# Tuning an antibody Fv against a Cellulomonas DUF6457 protein

The target is a DUF6457 domain-containing protein from Cellulomonas: MTDDPRRAPGADLPQWVDHITALLGVKRSRVDLDRLLDLSSEVAHGVARPAVPVTMFVAGLAAADLPADEVVALLDRVERAAVTWTAAGDDAPADGPA

The starting Fv, numbered sequentially along each chain: VH: QVQLQESGPGLVKPSETLSLTCTVSGGVSVSDRNEWGWIRQPPGKGLEWIGSILSNLRTIYNPSLKSRVTISVDTSKNQFSLKMNSMTAADTAVYYCARIATVIVYGDDPEASSYVDYWGQGTLVTVSS VL: QSALTQPPSVSGAPGQRVAISCTGSSANGGDLNPVHWYQQLPRTAPKLLIYGNSKRASGVPDRFSGSQSGTSASLVITGLQPEDEADYFCQSLDLKTSSLVFGTGTKVTVL

Backbone model:
């Protein structure tokens, strides 16, 4: 039985990340692949699948020139937003005490 | 309406682990897309956020406490819990569970923030020597 | 203890106006994130009063108002009443740590 490399696209993802970070001049150590995949999954489920590439591009712009610990905090804010997203009440007031 | 009630021991020995539970009621599930948090207040002093757990079980902790804190959820009991190890006298405080919400403030540039929209009653935890 | 700075106390006679400032530290970097305010009556849990700088929580009278500019925010109570005697805390989000950060607290005394 022969494996077709095209049928296991996830197996080449780390090599792609090595390639694209080198191509664009970003240190590979700046890219936490597992975290970004987990966050992408949450954005897809909490918001929508098409929101993933938009969110990650915006996060990348905001992360530029931040130290690593502040990138972690930025990604935590994205995750907090995605988890608590509701289409009907983005700016809804708090449900205060009666 | 969301109701939050803390439970657990009011007395903890130094170096031991505090374990508190927050029961969520009022027609809301801990599994609903929300952020659930713990906040403490030493007697006569200010408020300190300890950490939060999101409905997807990701946690965000106050960096000053992160090494000692674990927050978890029990969906079958509609509860979330706080464990804080290595307790000292400085940890004596009223502990509140909370629901944390987000808001976007529109101006020249939109800004997002987080705030507490519901507080539990609070439970006093004393660390006795 | 990175906290937002508030005056320890303010006072006013019934019917008067009091204002409570909340100032961010430069140690948290940049402008102050939107500010929220809580009222804590004696021996009770805090209660949300103002969120998003100026939005009143449900049931809060319009004599409470909030504003924010730069690194400072303000809570104003007009028509001060005896039941307003409480501790007031501001709170903001520290973007560098994704932490909720509370102010030092202000005791309001009604004379």

All structures and effects on binding are computer predictions, not measurements.

## Step 1: VH 35 and 118

Mutating VH glutamate 35 to glutamine and VH tyrosine 118 to asparagine ranks far lower than the starting design, our reference. Glu35 forms a salt bridge with target Arg80, which neutral glutamine cannot keep, and Tyr118 hydrogen-bonds to the backbone of target Asp95. The variant cannot be placed reliably on the target, and either loss could be responsible.

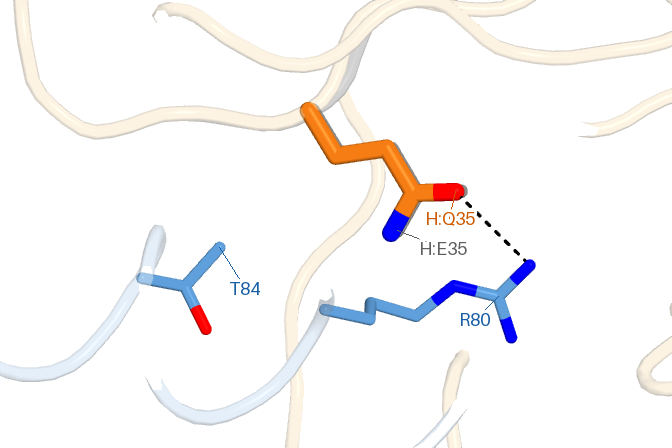
VH glutamate 35 to glutamine near target Arg80 and Thr84, with the old side chain gray, the new one orange and target residues blue. Only one of the repeated predictions is pictured each time, with dashes for its possible hydrogen bonds; a bond that most other predictions lack is treated as absent in the text.

## Step 2: VL 95 and 98

With VL leucine 95 to tyrosine and VL serine 98 to glutamate, the design falls far behind in the prediction. In the reference's CDR-L3, Leu95 rests against target Arg77, while Ser98 hydrogen-bonds to target Ala73 and Arg80. Both replacements are larger and may crowd this helix, though the variant's pose is too uncertain to tell.

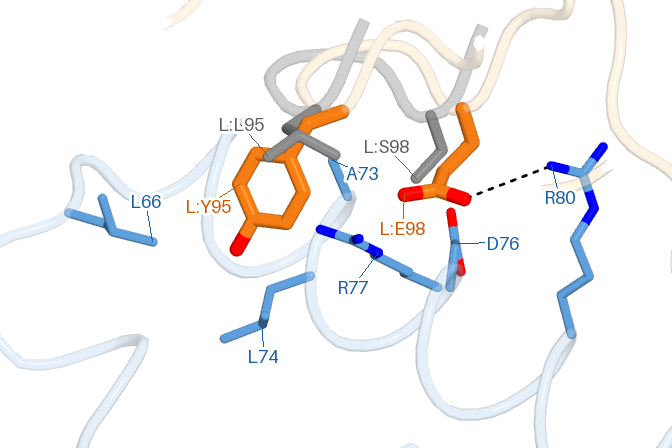
VL leucine 95 to tyrosine and serine 98 to glutamate, beside target Ala73, Arg77 and Arg80.

## Step 3: VH 35 and 106, VL 95

VH glutamate 35 to lysine, VH tyrosine 106 to proline and VL leucine 95 to phenylalanine together rank far lower. No dependable pose emerges. Lysine would put a positive charge beside target Arg80, proline removes the ring touching target Asp91, and phenylalanine adds bulk near target Arg77.

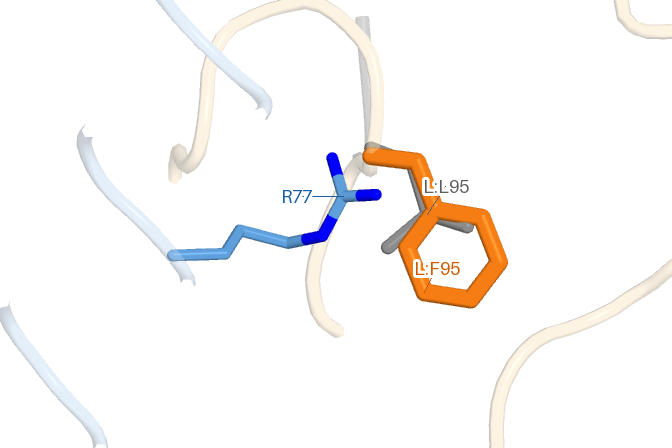
VL leucine 95 to phenylalanine, overlaid on the reference pose near target Arg77.

## Step 4: VH 102 and VL 51

Combining VH threonine 102 to isoleucine with VL tyrosine 51 to arginine comes out ahead in the prediction, and this becomes the reference. Thr102 in CDR-H3 only grazes the target, whereas the larger, nonpolar isoleucine settles against target Arg80 and Ala81. Framework position 51 trades contact with target Pro93 for a salt bridge to target Asp91. VH Leu54 and Ile60 also gain contact with Arg80. Either mutation could account for the gain.

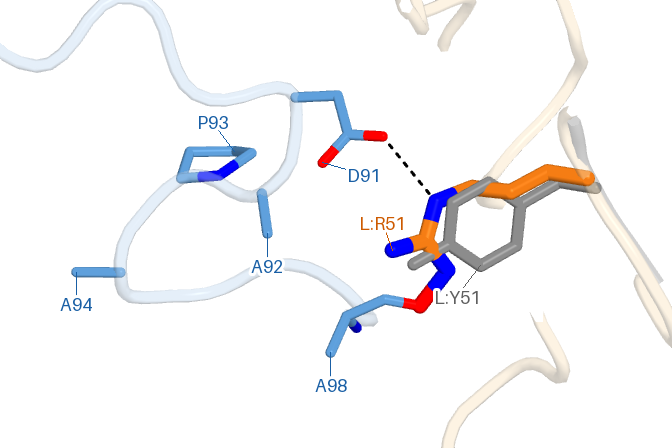
VL tyrosine 51 to arginine, near target Asp91 and Pro93.

## Step 5: VH 118 and VL 98

VH tyrosine 118 to serine, paired with VL serine 98 to glutamine, ranks far lower and leaves the binding pose unresolved. Tyr118 no longer touches the target consistently in the reference, while Ser98 sits right against target Ala73. Crowding by glutamine is plausible, although losing the tyrosine could also disturb CDR-H3.

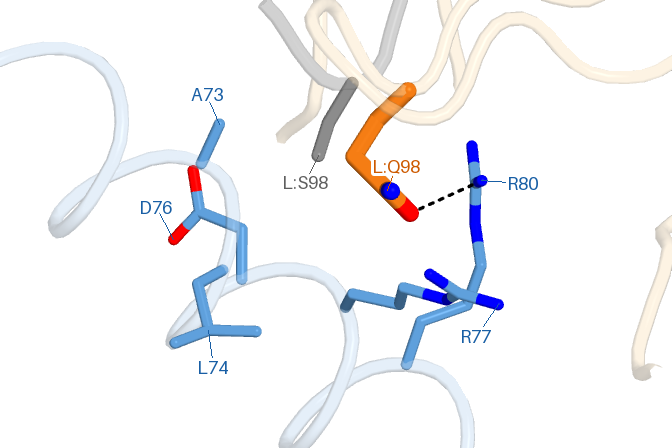
VL serine 98 to glutamine, beside target Ala73, Arg77 and Arg80.

## Step 6: VH 33 and 58

The prediction puts VH arginine 33 to methionine plus VH arginine 58 to asparagine far behind. Arg33 pairs with target Glu42 and hydrogen-bonds to the backbone of target Ala82 and Val83. Arg58 forms salt bridges with target Asp76 and Glu79. Removing positive charge from this acidic surface may explain why the variant finds no convincing pose.

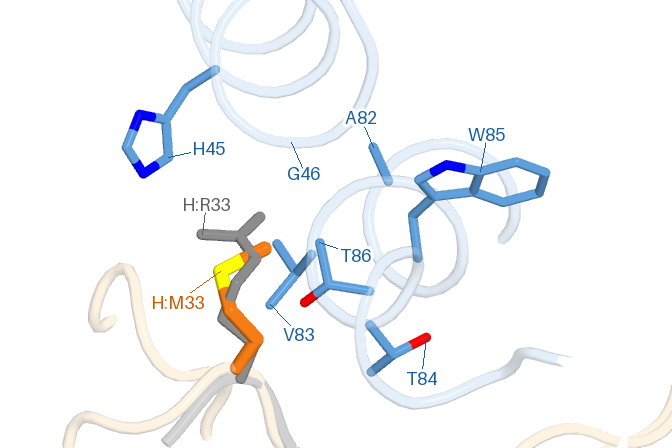
VH arginine 33 to methionine, near target Gly46, Ala82, Val83 and Trp85.

## Step 7: VH 54 and 55

Changing VH leucine 54 to threonine and VH serine 55 to valine ranks far lower, with no trustworthy placement. In CDR-H2, Leu54 lies across target Glu79, Arg80 and Val83, while Ser55 merely brushes Val83. Shorter, more polar threonine probably covers that patch less well, and valine may alter the loop.

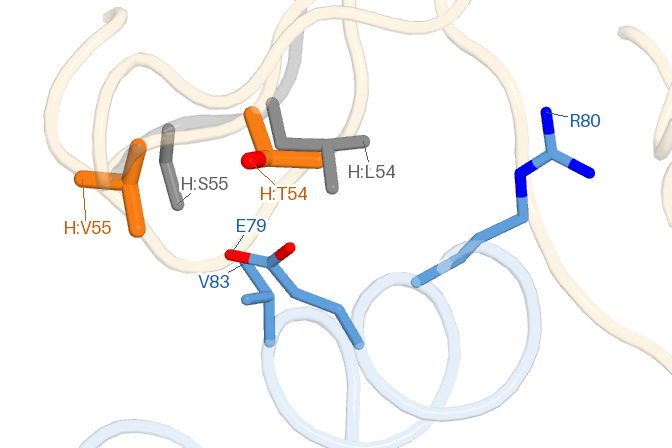
VH leucine 54 to threonine and serine 55 to valine, facing target Glu79, Arg80 and Val83.

## Step 8: VH 102 and VL 51

VH isoleucine 102 to tyrosine with VL arginine 51 to lysine comes out behind in the prediction. Tyrosine keeps the contact with target Ala81 but loses Arg80, suggesting that a flat ring fits less well than isoleucine. Lysine, though still positive, does not hold the salt bridge to target Asp91.

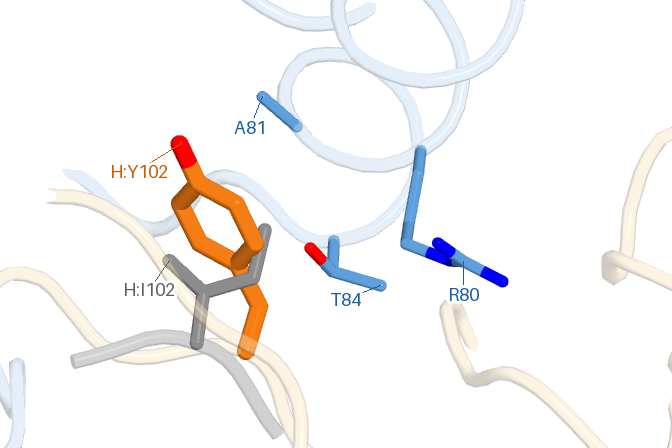
VH isoleucine 102 to tyrosine, near target Arg80, Ala81 and Thr84.

## Step 9: VH 54 and VL 100

A variant carrying VH leucine 54 to asparagine and VL leucine 100 to phenylalanine ranks far lower. Its pose is uncertain. Like threonine, asparagine puts a polar group where Leu54 covers target Val83 and its neighbours. Leu100 only skims target Arg80, but a bulkier ring there could contribute too.

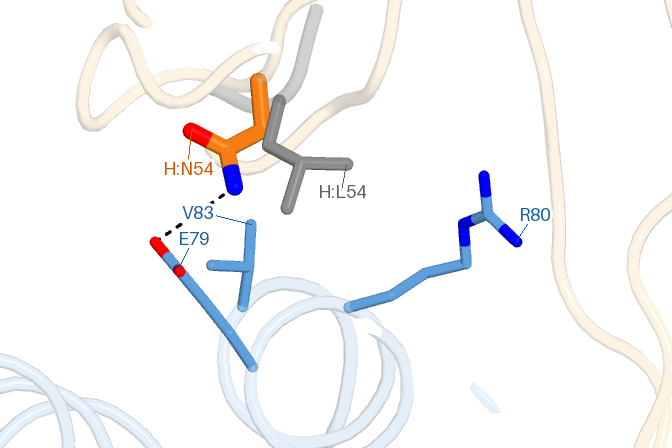
VH leucine 54 to asparagine, facing target Glu79, Arg80 and Val83.

## Step 10: VH 99, VL 95 and 96

Together, VH arginine 99 to tyrosine, VL leucine 95 to valine and VL lysine 96 to asparagine land far behind in the prediction, without a credible pose. Arg99 has no consistent target contact in the reference, but Leu95 meets target Arg77 and Lys96 lies against target Glu70. The shorter VL replacements may not reach these partners.

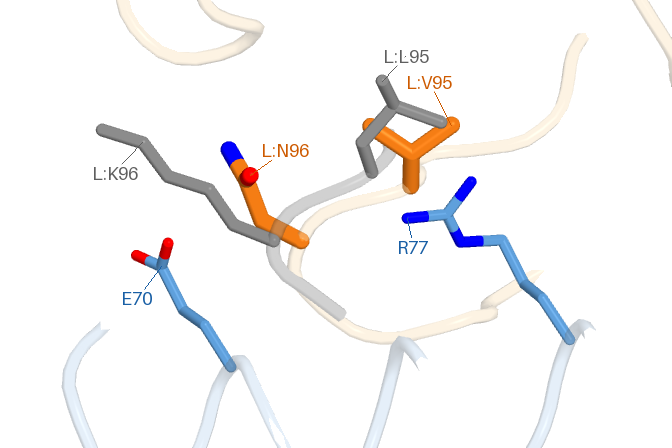
VL leucine 95 to valine and lysine 96 to asparagine, near target Glu70 and Arg77.

## Step 11: VH 56 and VL 98

VH asparagine 56 to serine and VL serine 98 to alanine rank higher, and both are carried into the new reference. Ser56 keeps the hydrogen bond to target Glu79 and still touches target Glu42, though it no longer bonds to it. Ala98 gives up the hydrogen bond to target Ala73 but nestles against Ala73 and Arg77, with its backbone still bonded to Arg80.

Meanwhile, VH Arg33 gains contact with target Gly46 and loses its salt bridge to Glu42, and VH Arg58 loses its bridge to Glu79. A closer fit of small side chains may outweigh the lost polar bonds.

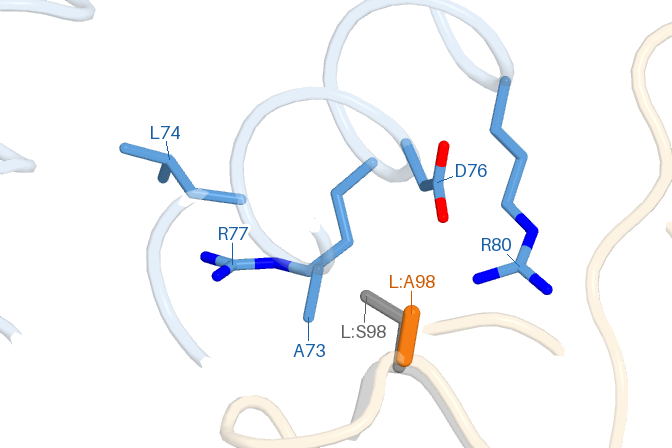
VL serine 98 to alanine, beside target Ala73, Arg77 and Arg80.

## Step 12: VH 34 and 117

With VH asparagine 34 to tyrosine and VH aspartate 117 to leucine, the design ranks about level with the reference, which stays. Tyr34, like the asparagine, only brushes target Val83 and Thr84. Leu117 picks up contact with target Pro93, while VH Arg33 loses touch with target Gly46.

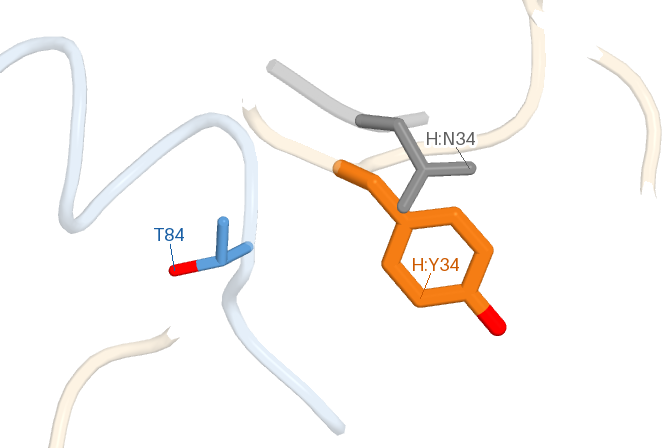
VH asparagine 34 to tyrosine, near target Thr84.

## Step 13: VH 58 and 106

Mutating VH arginine 58 to glutamine and VH tyrosine 106 to lysine ranks far lower. Glutamine escapes the like-charged target Arg35, but reduces the salt bridge with target Asp76 to a hydrogen bond. Position 106 loses only a faint contact with target Asp95, so the missing charge at 58 seems the likelier cause.

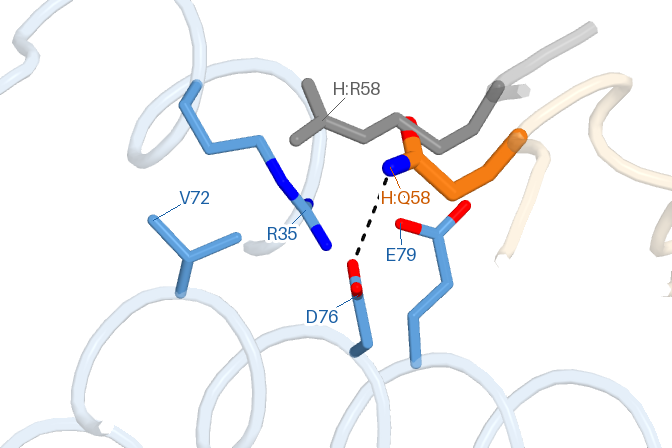
VH arginine 58 to glutamine, among target Arg35, Asp76 and Glu79.

## Step 14: VL 52 and 98

VL glycine 52 to alanine plus VL alanine 98 to valine comes out far behind in the prediction, with no reliable pose. Branched valine may be too big for the space Ala98 fills by target Ala73 and Arg77. Gly52 makes no regular target contact, but replacing it could strain CDR-L2.

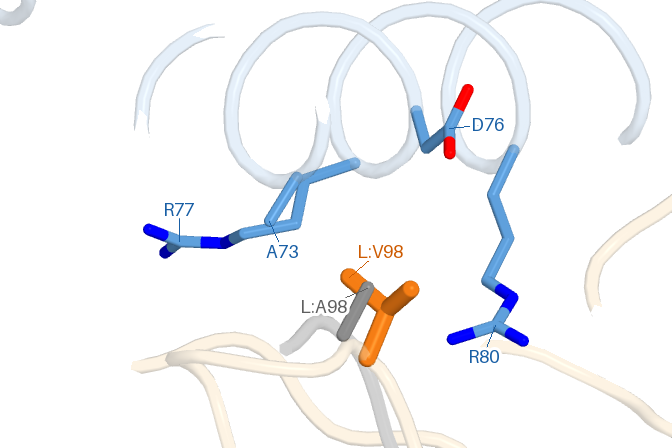
VL alanine 98 to valine, beside target Ala73, Arg77 and Arg80.

## Step 15: VH 60 and 114

The pair VH isoleucine 60 to histidine and VH serine 114 to asparagine ranks far lower. Histidine keeps isoleucine's contact with target Asp76, adds a hydrogen bond to it and reaches target Arg80, which position 114 still only grazes. VH Arg58 regains its bridge to target Glu79. However, VH Ser56 loses target Glu42 and Glu79, and VH Ile102 loses Arg80, so local gains seem to cost fit elsewhere.

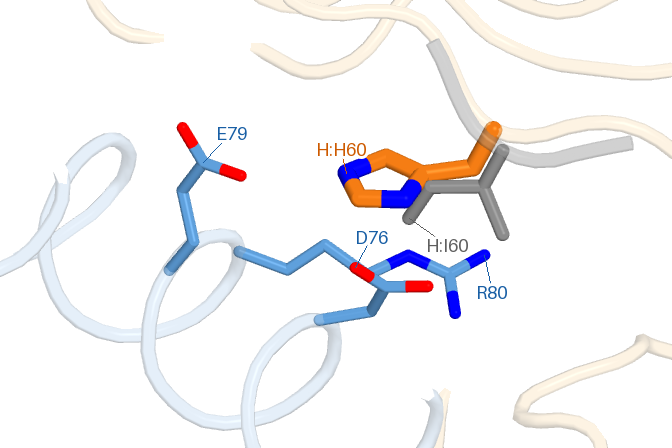
VH isoleucine 60 to histidine, near target Asp76, Glu79 and Arg80.

## Step 16: VH 34, 104 and 117

VH asparagine 34 to tyrosine, isoleucine 104 to threonine and aspartate 117 to leucine come out ahead in the prediction, and all are kept. Tyr34 stays at the edge of target Val83 and Thr84, and Leu117 lightly touches target Pro93 to Asp95. Only Thr104 distinguishes this variant from step 12, so it appears to make the difference in this background. The contacts do not explain why, since neither residue at 104 engages the target consistently.

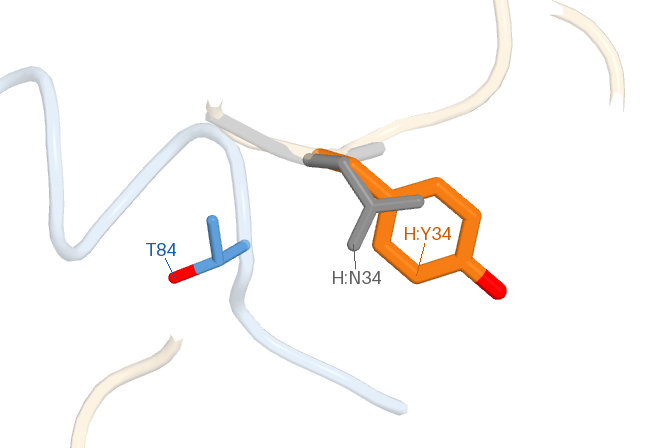
VH asparagine 34 to tyrosine, near target Thr84.

## What this target wants from a binder

The best design combines steps 4, 11 and 16 and ranks far higher than the start, with a moderately confident predicted interface: VH: QVQLQESGPGLVKPSETLSLTCTVSGGVSVSDRYEWGWIRQPPGKGLEWIGSILSSLRTIYNPSLKSRVTISVDTSKNQFSLKMNSMTAADTAVYYCARIAIVTVYGDDPEASSYVLYWGQGTLVTVSS VL: QSALTQPPSVSGAPGQRVAISCTGSSANGGDLNPVHWYQQLPRTAPKLLIRGNSKRASGVPDRFSGSQSGTSASLVITGLQPEDEADYFCQSLDLKTASLVFGTGTKVTVL

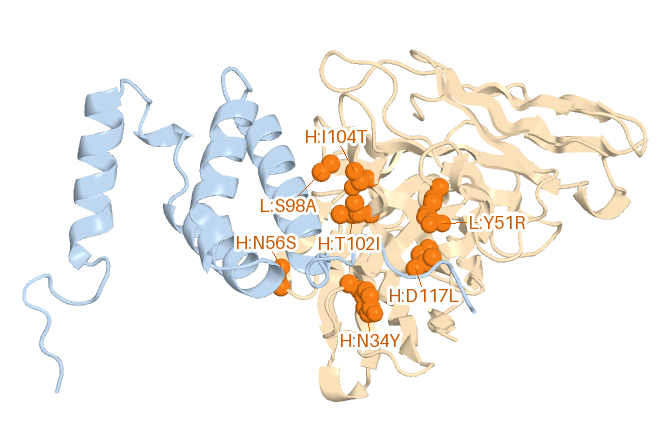
The final complex, with the target pale blue, the binder pale orange and side chains that differ from the start as orange spheres.

The predictions favor a binder centred on the target's helical stretch from Glu70 to Val83. Target Arg80 is the hub, met by a negative charge at VH Glu35, nonpolar side chains at VH Leu54 and Ile102, and the backbone of VL Ala98. Target Asp76 suits a positive VH Arg58 with nonpolar Ile60 alongside. Small, polar VH Ser56 bonds to target Glu79, and long VH Arg33 now hydrogen-bonds to the backbone of target Gly46 and Trp85.

In VL, the predictions favor leucine at 95 against target Arg77, lysine at 96 by target Glu70, and a very small residue at 98. The salt bridge from VL Arg51 to the target's tail is absent from the final interface.

They argue against removing the charges at VH 33, 35 and 58, putting polar residues at VH 54, adding rings at VH 60 or 102, resizing VL 95, or going beyond serine's size at VL 98. Because the mutations come in groups, each of these preferences remains an inference.